The binder covered a surface of the polymer-forming cytoskeletal protein from Alicyclobacillus where methionine-bearing loops lay beside arginine-rich strands. All structures and binding outcomes here came from computation, and none was measured.

Target sequence: MGDGAKPKLTVMGQSTAAGGDFGRVRIMGQAVVKGPLTCERLRVMGELEARADVSAEAATIMGQASCRGDVTAAKLQVMGALECDGHLSAGVFKTAGEVVVRGNCGADRALIRGALTVEGLFSADEARFRLHGPCRVREMGMGRLTVELPRYLWKSSMRRHGTLEADVIEADEVHLVHTRARVVRAQVVRLGPGCEIERVEYGQSYEAHPDAKVGRVIDAGRPE

Starting minibinder, 86 residues: MKVLVHLPLGMILPIFGYIDEEGKPRYDIYFKKRELEPDHPDTEKEYVKSLEEIIEYLEKLKKELPEDQAEVIEDVIEEFKKILEE

Here is the predicted structure of the unmutated complex.
């Protein structure tokens, strides 16, 4: 005899909940959750204020969510706004809205298509930024990091894009455009237009667009 | 309750979600022009569209966008389709 299905939580009006362990959580009103929230599926289309940790197998934010604790999900998609005061950890992390992480941010794979702020370390096996909005990340540790411009249908007067600003970018491979950083350290470094890097340290190869501004380039390759 | 969905090009769709008299979820968009052109004669005109109609509009919009922006719209469409299946 197995356990029954986990309870569900649906908020259409204003509600305050103690937290708990749920199957599906749907926020279409305004919810405050005081304690830890664990669920299989979280969808926010209204407002969620979580005052402790949030853990989900799958979470989708199409409204606004804030969390005073840590956010953990196997799959996290933000199309609205998410503010995380703690650490954010996801297997798959996709954005097209605004995300602020005041702690560290970790992912297996990340696709950032909107504004992102990470005050701590952003680490991922693979991350792709499409600069639809400004991105600020203090430090980055990646396997592969790719930064691209969005494509626009409109004339040049509508070519507004964000930038990626970081202090230190460490990776196996980086392909960057419109990125400002103090240090970029990777085995393979490819810099496109709009980059302003004070120091590049590469192990295997380095390629830079003529318009990239690089202060120092150091071949950190073979130890002999 | 108002739902803000962020799309490429800085668009935000105000979707009004509610439970109708039969207990069925409904999702409508209320279009008003007053915030863009407050003195325009059409500023108070309202359009109410179902989630199915929103999906149809987004499918058409997706075809007019570059691939990277179309992928964002496709993600939105897939989430709305999941809501309809619930």
């Amino acid at each position: 005899m197995g356990d029954g299905a986990k309870p569900k939580l649906t908020v259409m009006g204003q509600s305050t909940a103690a937290g708990g362990d749920f199957g599906r959580v749907r926020i279409m009103g305004q919810a405050v959750v005081k304690g830890p929230l664990t669920c299989e599926r979280l969808r926010v289309m209204g407002e969620l204020e979580a005052r402790a940790d949030v853990s989900a197998e799958a979470a989708t934010i199409m409204g606004q969510a804030s969390c005073r604790g840590d956010v953990t999900a196997a799959k996290l998609q933000v199309m609205g706004a998410l503010e995380c005061d703690g650490h954010l950890s996801a297997g798959v992390f996709k954005t097209a809205g605004e995300v602020v992480v005041r702690g560290n941010c970790g992912a297996d794979r990340a696709l950032i298509r909107g504004a992102l702020t990470v005050e701590g370390l952003f680490s991922a096996d693979e991350a792709r930024f499409r600069l639809h909005g400004p991105c600020r990340v203090r430090e980055m540790g990646m396997g592969r990091l790719t930064v691209e411009l969005p494509r626009y249908l409109w004339k040049s007067s509508m070519r507004r894009h964000g930038t990626l600003e970081a202090d230190v970018i460490e990776a196996d491979e980086v392909h960057l455009v419109h990125t400002r950083a103090r240090v970029v350290r990777a085995q393979v470094v490819r810099l496109g237009p709009g980059c302003e890097i004070e120091r590049v340290e590469y192990g295997q190869s380095y390629e830079a667009h003529p318009d990239a501004k690089v202060g120092r380039v150091i071949d950190a390759g073979r130890p002999e | 309750m108002k739902v803000l969905v962020h799309l490429p090009l800085g668009m935000i769709l105000p979707i009004f979600g509610y439970i109708d008299e039969e207990g069925k979820p409904r999702y409508d968009i209320y279009f008003k022009k007053r915030e863009l052109e407050p003195d325009h004669p059409d500023t108070e005109k309202e359009y109410v569209k179902s989630l199915e109609e929103i999906i149809e509009y987004l499918e058409k919009l997706k075809k007019e966008l570059p691939e990277d922006q179309a992928e964002v719209i496709e993600d939105v469409i897939e989430e709305f389709k999941k809501i309809l299946e619930e």

The binder met this surface mainly through its first strand and second helix. Each round mutated the working design, the best binder so far.

Round 1 introduced Y27V and E86N, and modeling suggested that the binder lost affinity. Binder Y27 had rested against target M28, while E86, at the binder's C-terminus, had formed salt bridges with target R26 and R43. The variant could not be placed reliably, and either the lost ring or the lost charge may have mattered. Neither mutation was kept.

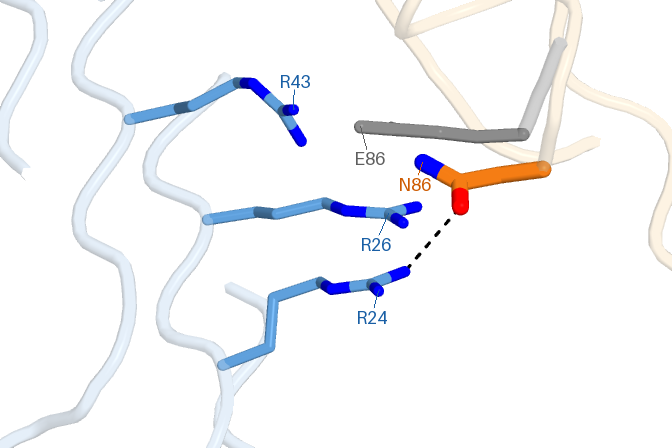
E86N beside target R24, R26 and R43, with the old side chain gray, the new one orange and target residues blue. The close-ups each come from a single predicted structure, whose polar contacts are dashed; the text goes by what most predictions agree on, which may be fewer bonds.

In round 2, L4S with E71Y was predicted to roughly preserve affinity. Binder position 4 only grazed the target before and after. Binder Y71 exchanged a salt bridge with target R130 for packing against target R151, perhaps an even trade in the shifted pose. The working design stayed the same.

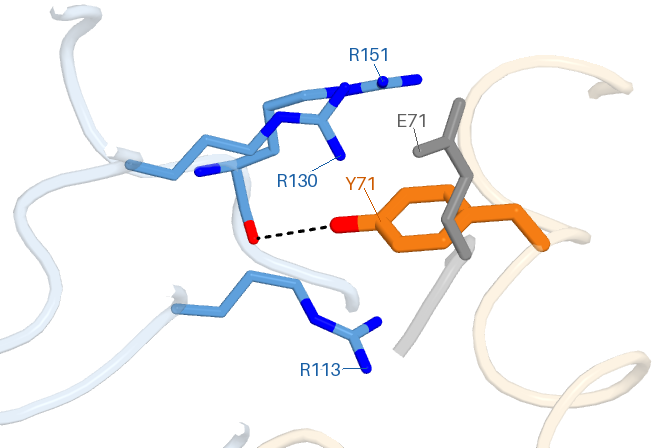
E71Y beside target R113, R130 and R151.

With G10E and K49E in round 3, the binder's predicted hold tightened greatly. Neither loop position had a steady target contact before or after, but the pose shifted, and binder M1 and K2 gained backbone hydrogen bonds with target M28 and M45. Added negative charge may have suited the arginine-rich surface, though neither mutation could be credited alone. Both were carried forward.

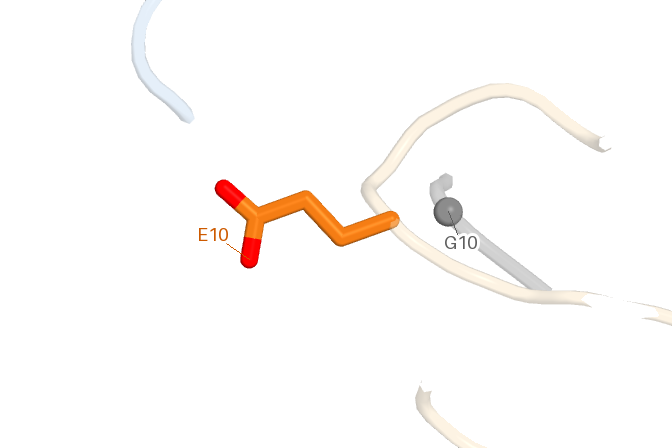
G10E, with no target residue near enough to draw.

Round 4, H6Y and Y47I: a large predicted impairment. Binder H6 had bonded to the backbone of target M79 and lain against target G80, G97 and E98. In the shifted pose, Y6 only brushed the target, binder I47 reached target M12 and M28, and binder M1 lost its contacts. The new isoleucine may have encouraged a competing placement. The pair was dropped.

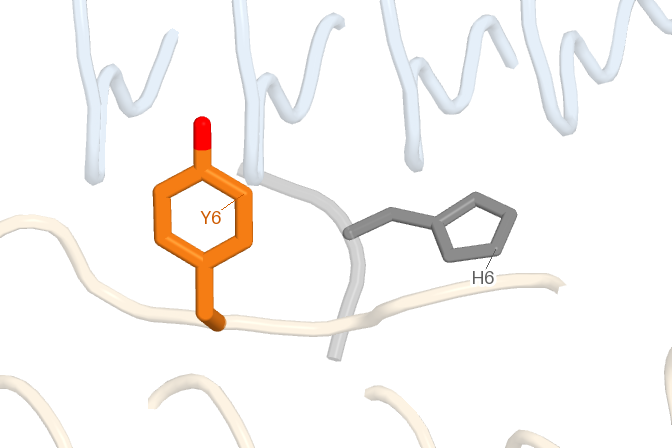
H6Y, with the old binder laid onto the new pose and no target residue near enough to draw.

Round 5 brought L4I and E22D, and modeling suggested a gain in affinity. Binder I4 retained the backbone hydrogen bond with target M62, D22 stayed off the interface, and binder K2 gained a salt bridge with target E47, although binder K82 approached the similarly charged target R41. Beta-branched isoleucine favors strands and may have steadied this one, but its effect was not isolated. Both mutations joined the working design.

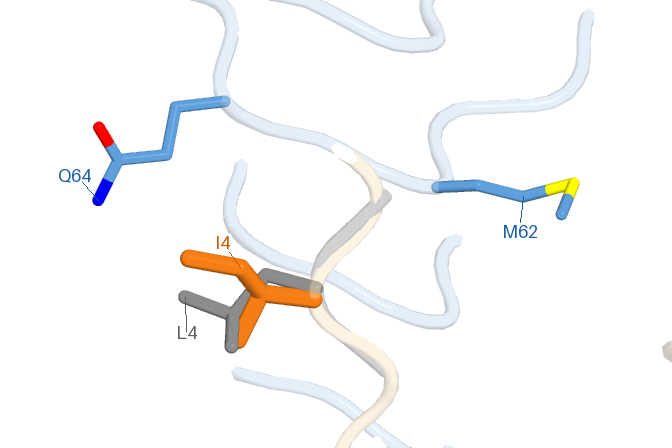
L4I beside target M62 and Q64.

In round 6, Q69H with E74Q was predicted to reduce affinity and was discarded. Binder position 69 still skimmed target Y152, and position 74 still had no steady partner. The cost may have been indirect, since the pose shifted and binder E10 lost a salt bridge it had by then formed with target R160.

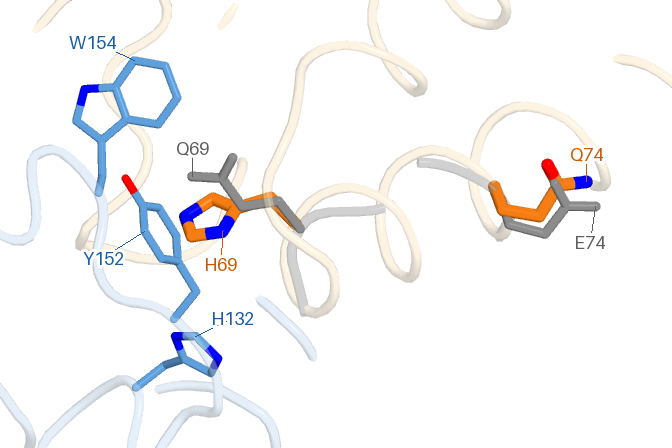
Q69H and E74Q with target H132, Y152 and W154.

With E10F and K82R in round 7, the modeled hold loosened sharply. Binder F10 could not replace the salt bridge to target R160, and binder R82 left a positive charge near target R41 and R43. Backbone bonds from binder M1 and K2 also disappeared, suggesting that the strand had partly peeled away. Neither mutation was retained.

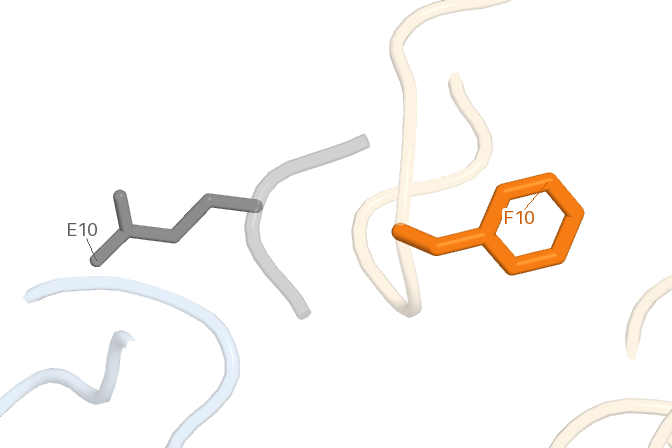
E10F, with the old binder laid onto the new pose and no target residue within drawing range.

Round 8, E71K and E86Q: a severe computed impairment. Binder E71 had paired with target R130 and R151, and binder E86 with target R24, R26, R41 and R43. Neither replacement found a steady partner, and the pose moved. Removing acids from both basic patches probably cost attraction, and the variant was set aside.

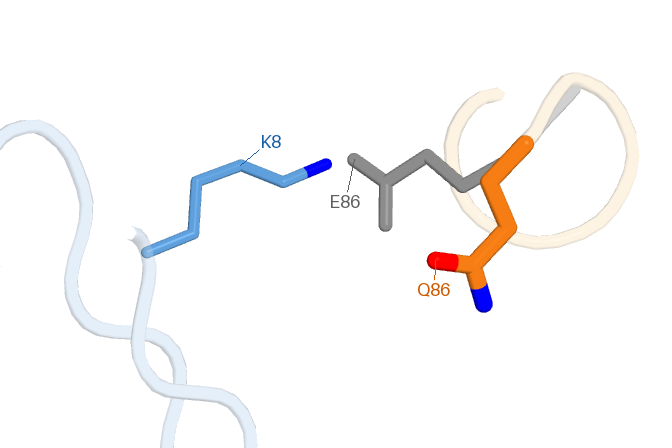
E86Q near target K8, with the old binder laid onto the new pose.

Upon K2E and H6E in round 9, modeling suggested that the binder lost affinity. Both positions still bonded to the target backbone, but binder E2 lacked the salt bridge to target E47, and binder E6 no longer lay against target G80 or E98. Placing acids near these target acids was probably unfavorable. The working design stood.

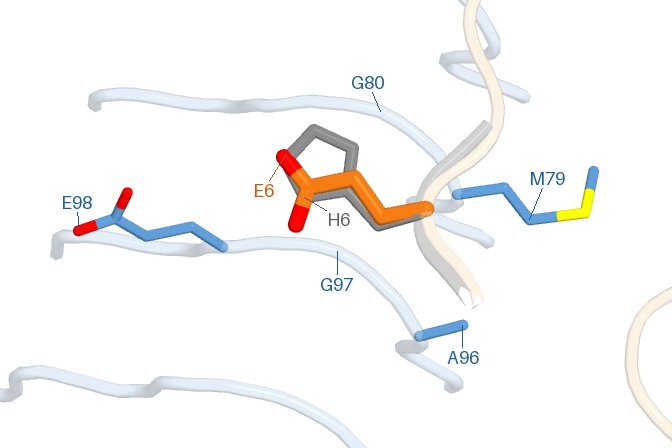
H6E beside target M79, G80, A96, G97 and E98.

In round 10, L9I with E67D was predicted to weaken binding and was rejected. Binder position 9 switched from target Y152 to H132. Binder D67, a methylene shorter than glutamate, scarcely reached target R151, giving up packing and a salt bridge. That shorter reach may have contributed, as may the lost bridge between binder E10 and target R160.

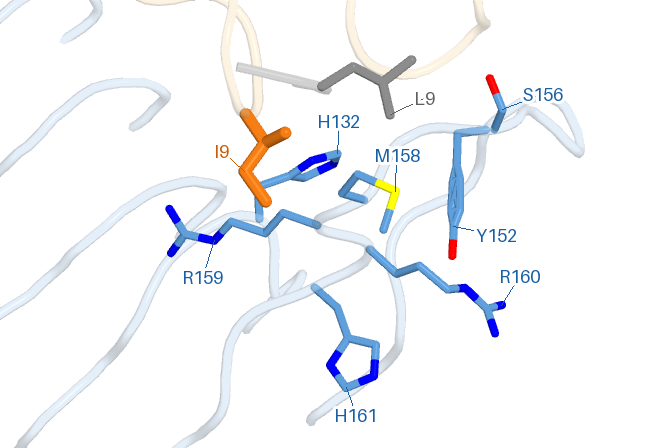
L9I among target residues including H132, Y152, M158 and R160.

With I4K and H6Y in round 11, the computed hold became far looser. The binder adopted a different pose, without the backbone bonds from these positions to target M62 and M79. Lysine may have supported the strand less well than isoleucine, though it was not tested alone. Both mutations were dropped.

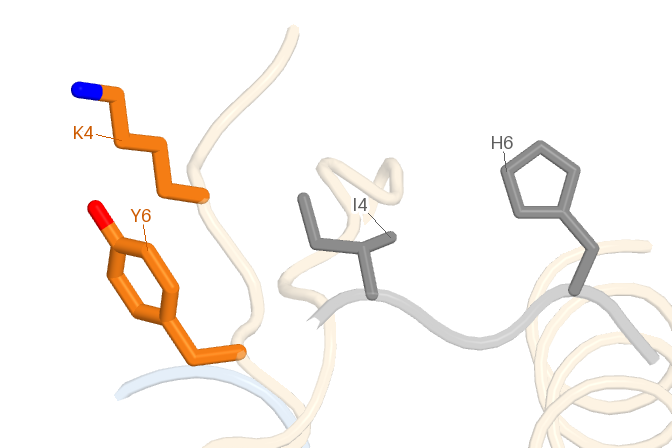
H6Y and I4K, with the old binder laid onto the new pose and no target residue close enough to show.

Round 12, D68P and E71A: a major predicted impairment, with no dependable pose. Binder D68 had formed salt bridges with target R130 and R151 and hydrogen bonds with target H132 and the R151 backbone. Binder E71 had shared those arginines. Losing both carboxylates plausibly released this end of the helix, and proline may also have altered its shape. The pair was not kept.

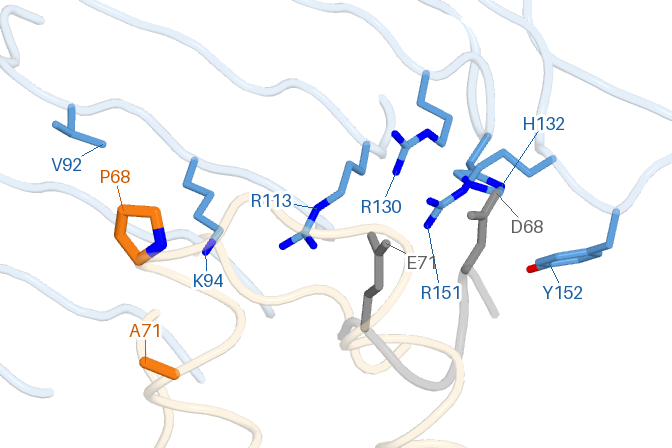
D68P and E71A laid onto the earlier pose, near target residues including R130, H132, R151 and Y152.

Round 13 introduced E10Q and D68K, and modeling suggested a steep loss of affinity. Binder Q10 lacked the charge that had paired with target R160, while binder K68 put a positive charge where target R130 and R151 had met an acid. Repulsion was plausible, but no reliable pose emerged to show it. The variant was discarded.

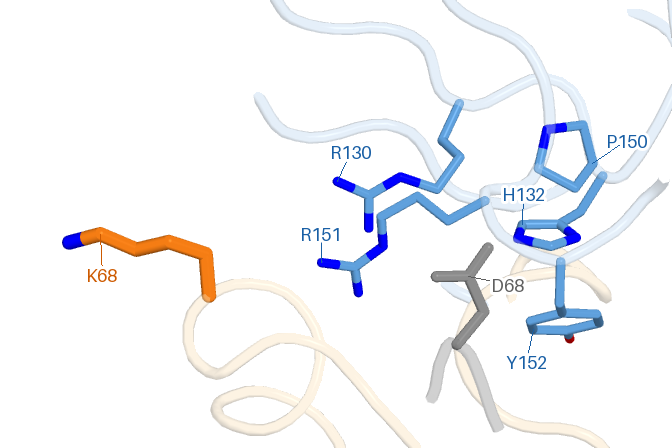
D68K laid onto the earlier pose, beside target R130, H132, P150, R151 and Y152.

In round 14, V3F with E79Y was predicted to reduce affinity greatly and left the pose uncertain. Binder V3 had nestled against target M45 and M62. Binder E79 had made a salt bridge with target R43 and a hydrogen bond with target T60. The aromatic rings may have crowded this region while sacrificing the charge pair, and neither was carried forward.

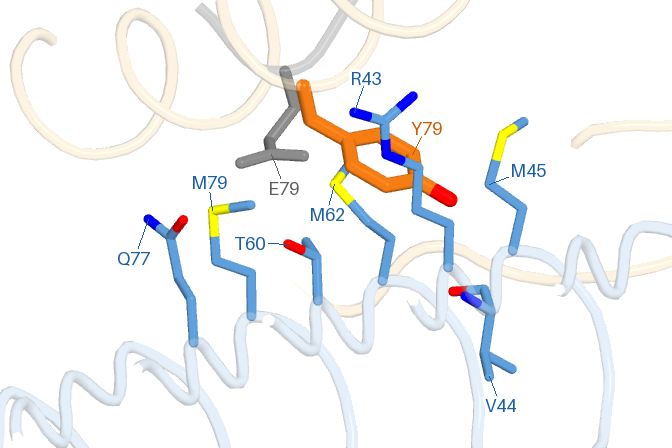
E79Y among target residues including R43, M45, T60 and M62.

With H6Y and L9G in round 15, the predicted hold was essentially unchanged. Binder Y6 kept histidine's backbone bond and packing, suggesting that tyrosine alone did not explain rounds 4 and 11. Binder G9 gave up contact with target Y152, while binder V5 gained contact with target M62. The working design was not replaced.

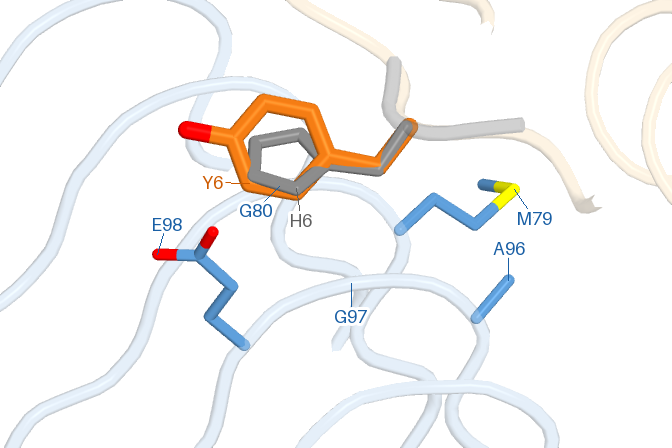
H6Y beside target M79, G80, A96, G97 and E98.

Round 16, K2L and R34M: a large modeled impairment, and neither was kept. Binder L2 maintained backbone bonding but lost the salt bridge to target E47, and binder M34 lost a glancing contact with target E98. Binder E10 also parted from target R160. The missing charge pairs probably contributed, though the contacts did not clearly explain the size of the drop.

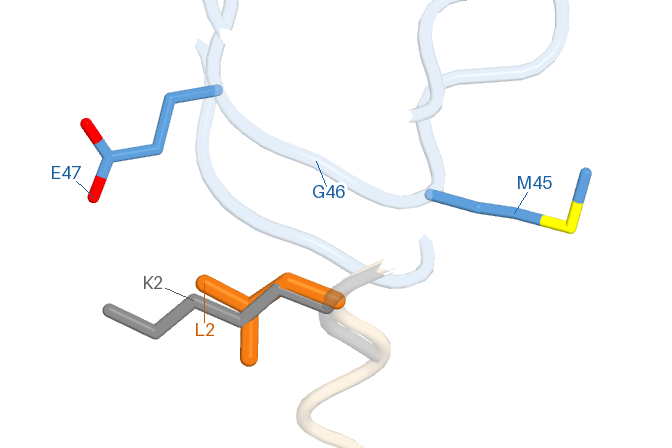
K2L beside target M45, G46 and E47.

The best design overall came from round 5. It carried L4I, G10E, E22D and K49E, had a confidently modeled interface, and was predicted to bind far better than the start.

Final sequence: MKVIVHLPLEMILPIFGYIDEDGKPRYDIYFKKRELEPDHPDTEKEYVESLEEIIEYLEKLKKELPEDQAEVIEDVIEEFKKILEE

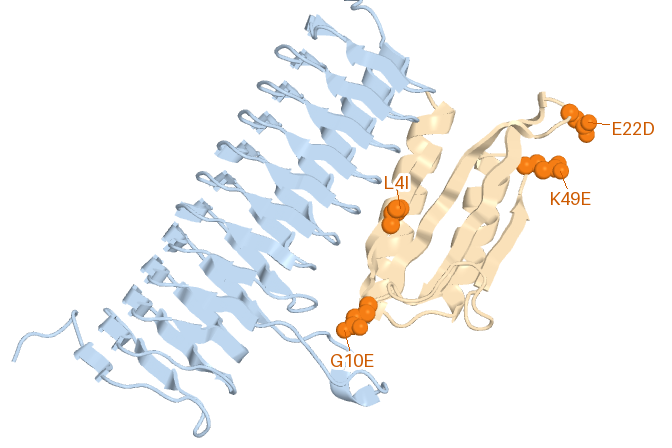
The final complex, with the target pale blue, the binder pale orange and side chains that differ from the start as orange spheres.

The predictions favored a binder whose first strand bonded, through the backbone of positions 1, 2, 4 and 6, to target M28, M45, M62 and M79. The preferred strand had lysine at 2 facing target E47, compact hydrophobic residues at 3 to 5, and histidine at 6, where tyrosine was tolerated in one setting. Binder V72, V76 and I83 added nonpolar packing alongside.

Around that core, the predictions favored binder acids facing target bases: E10 toward R160, E67 toward R151, D68 and E71 toward R130 and R151, D75 toward K94 and R113, E79 toward R43, and E86 toward the cluster around R26. Binder position 71 also appeared to accept tyrosine. Because mutations came in pairs, these individual preferences remained inferences. The models argued against stripping or reversing the acidic patches, shortening binder E67, placing bulky rings at binder positions 3 and 79 together, and setting new acids beside target E47 and E98.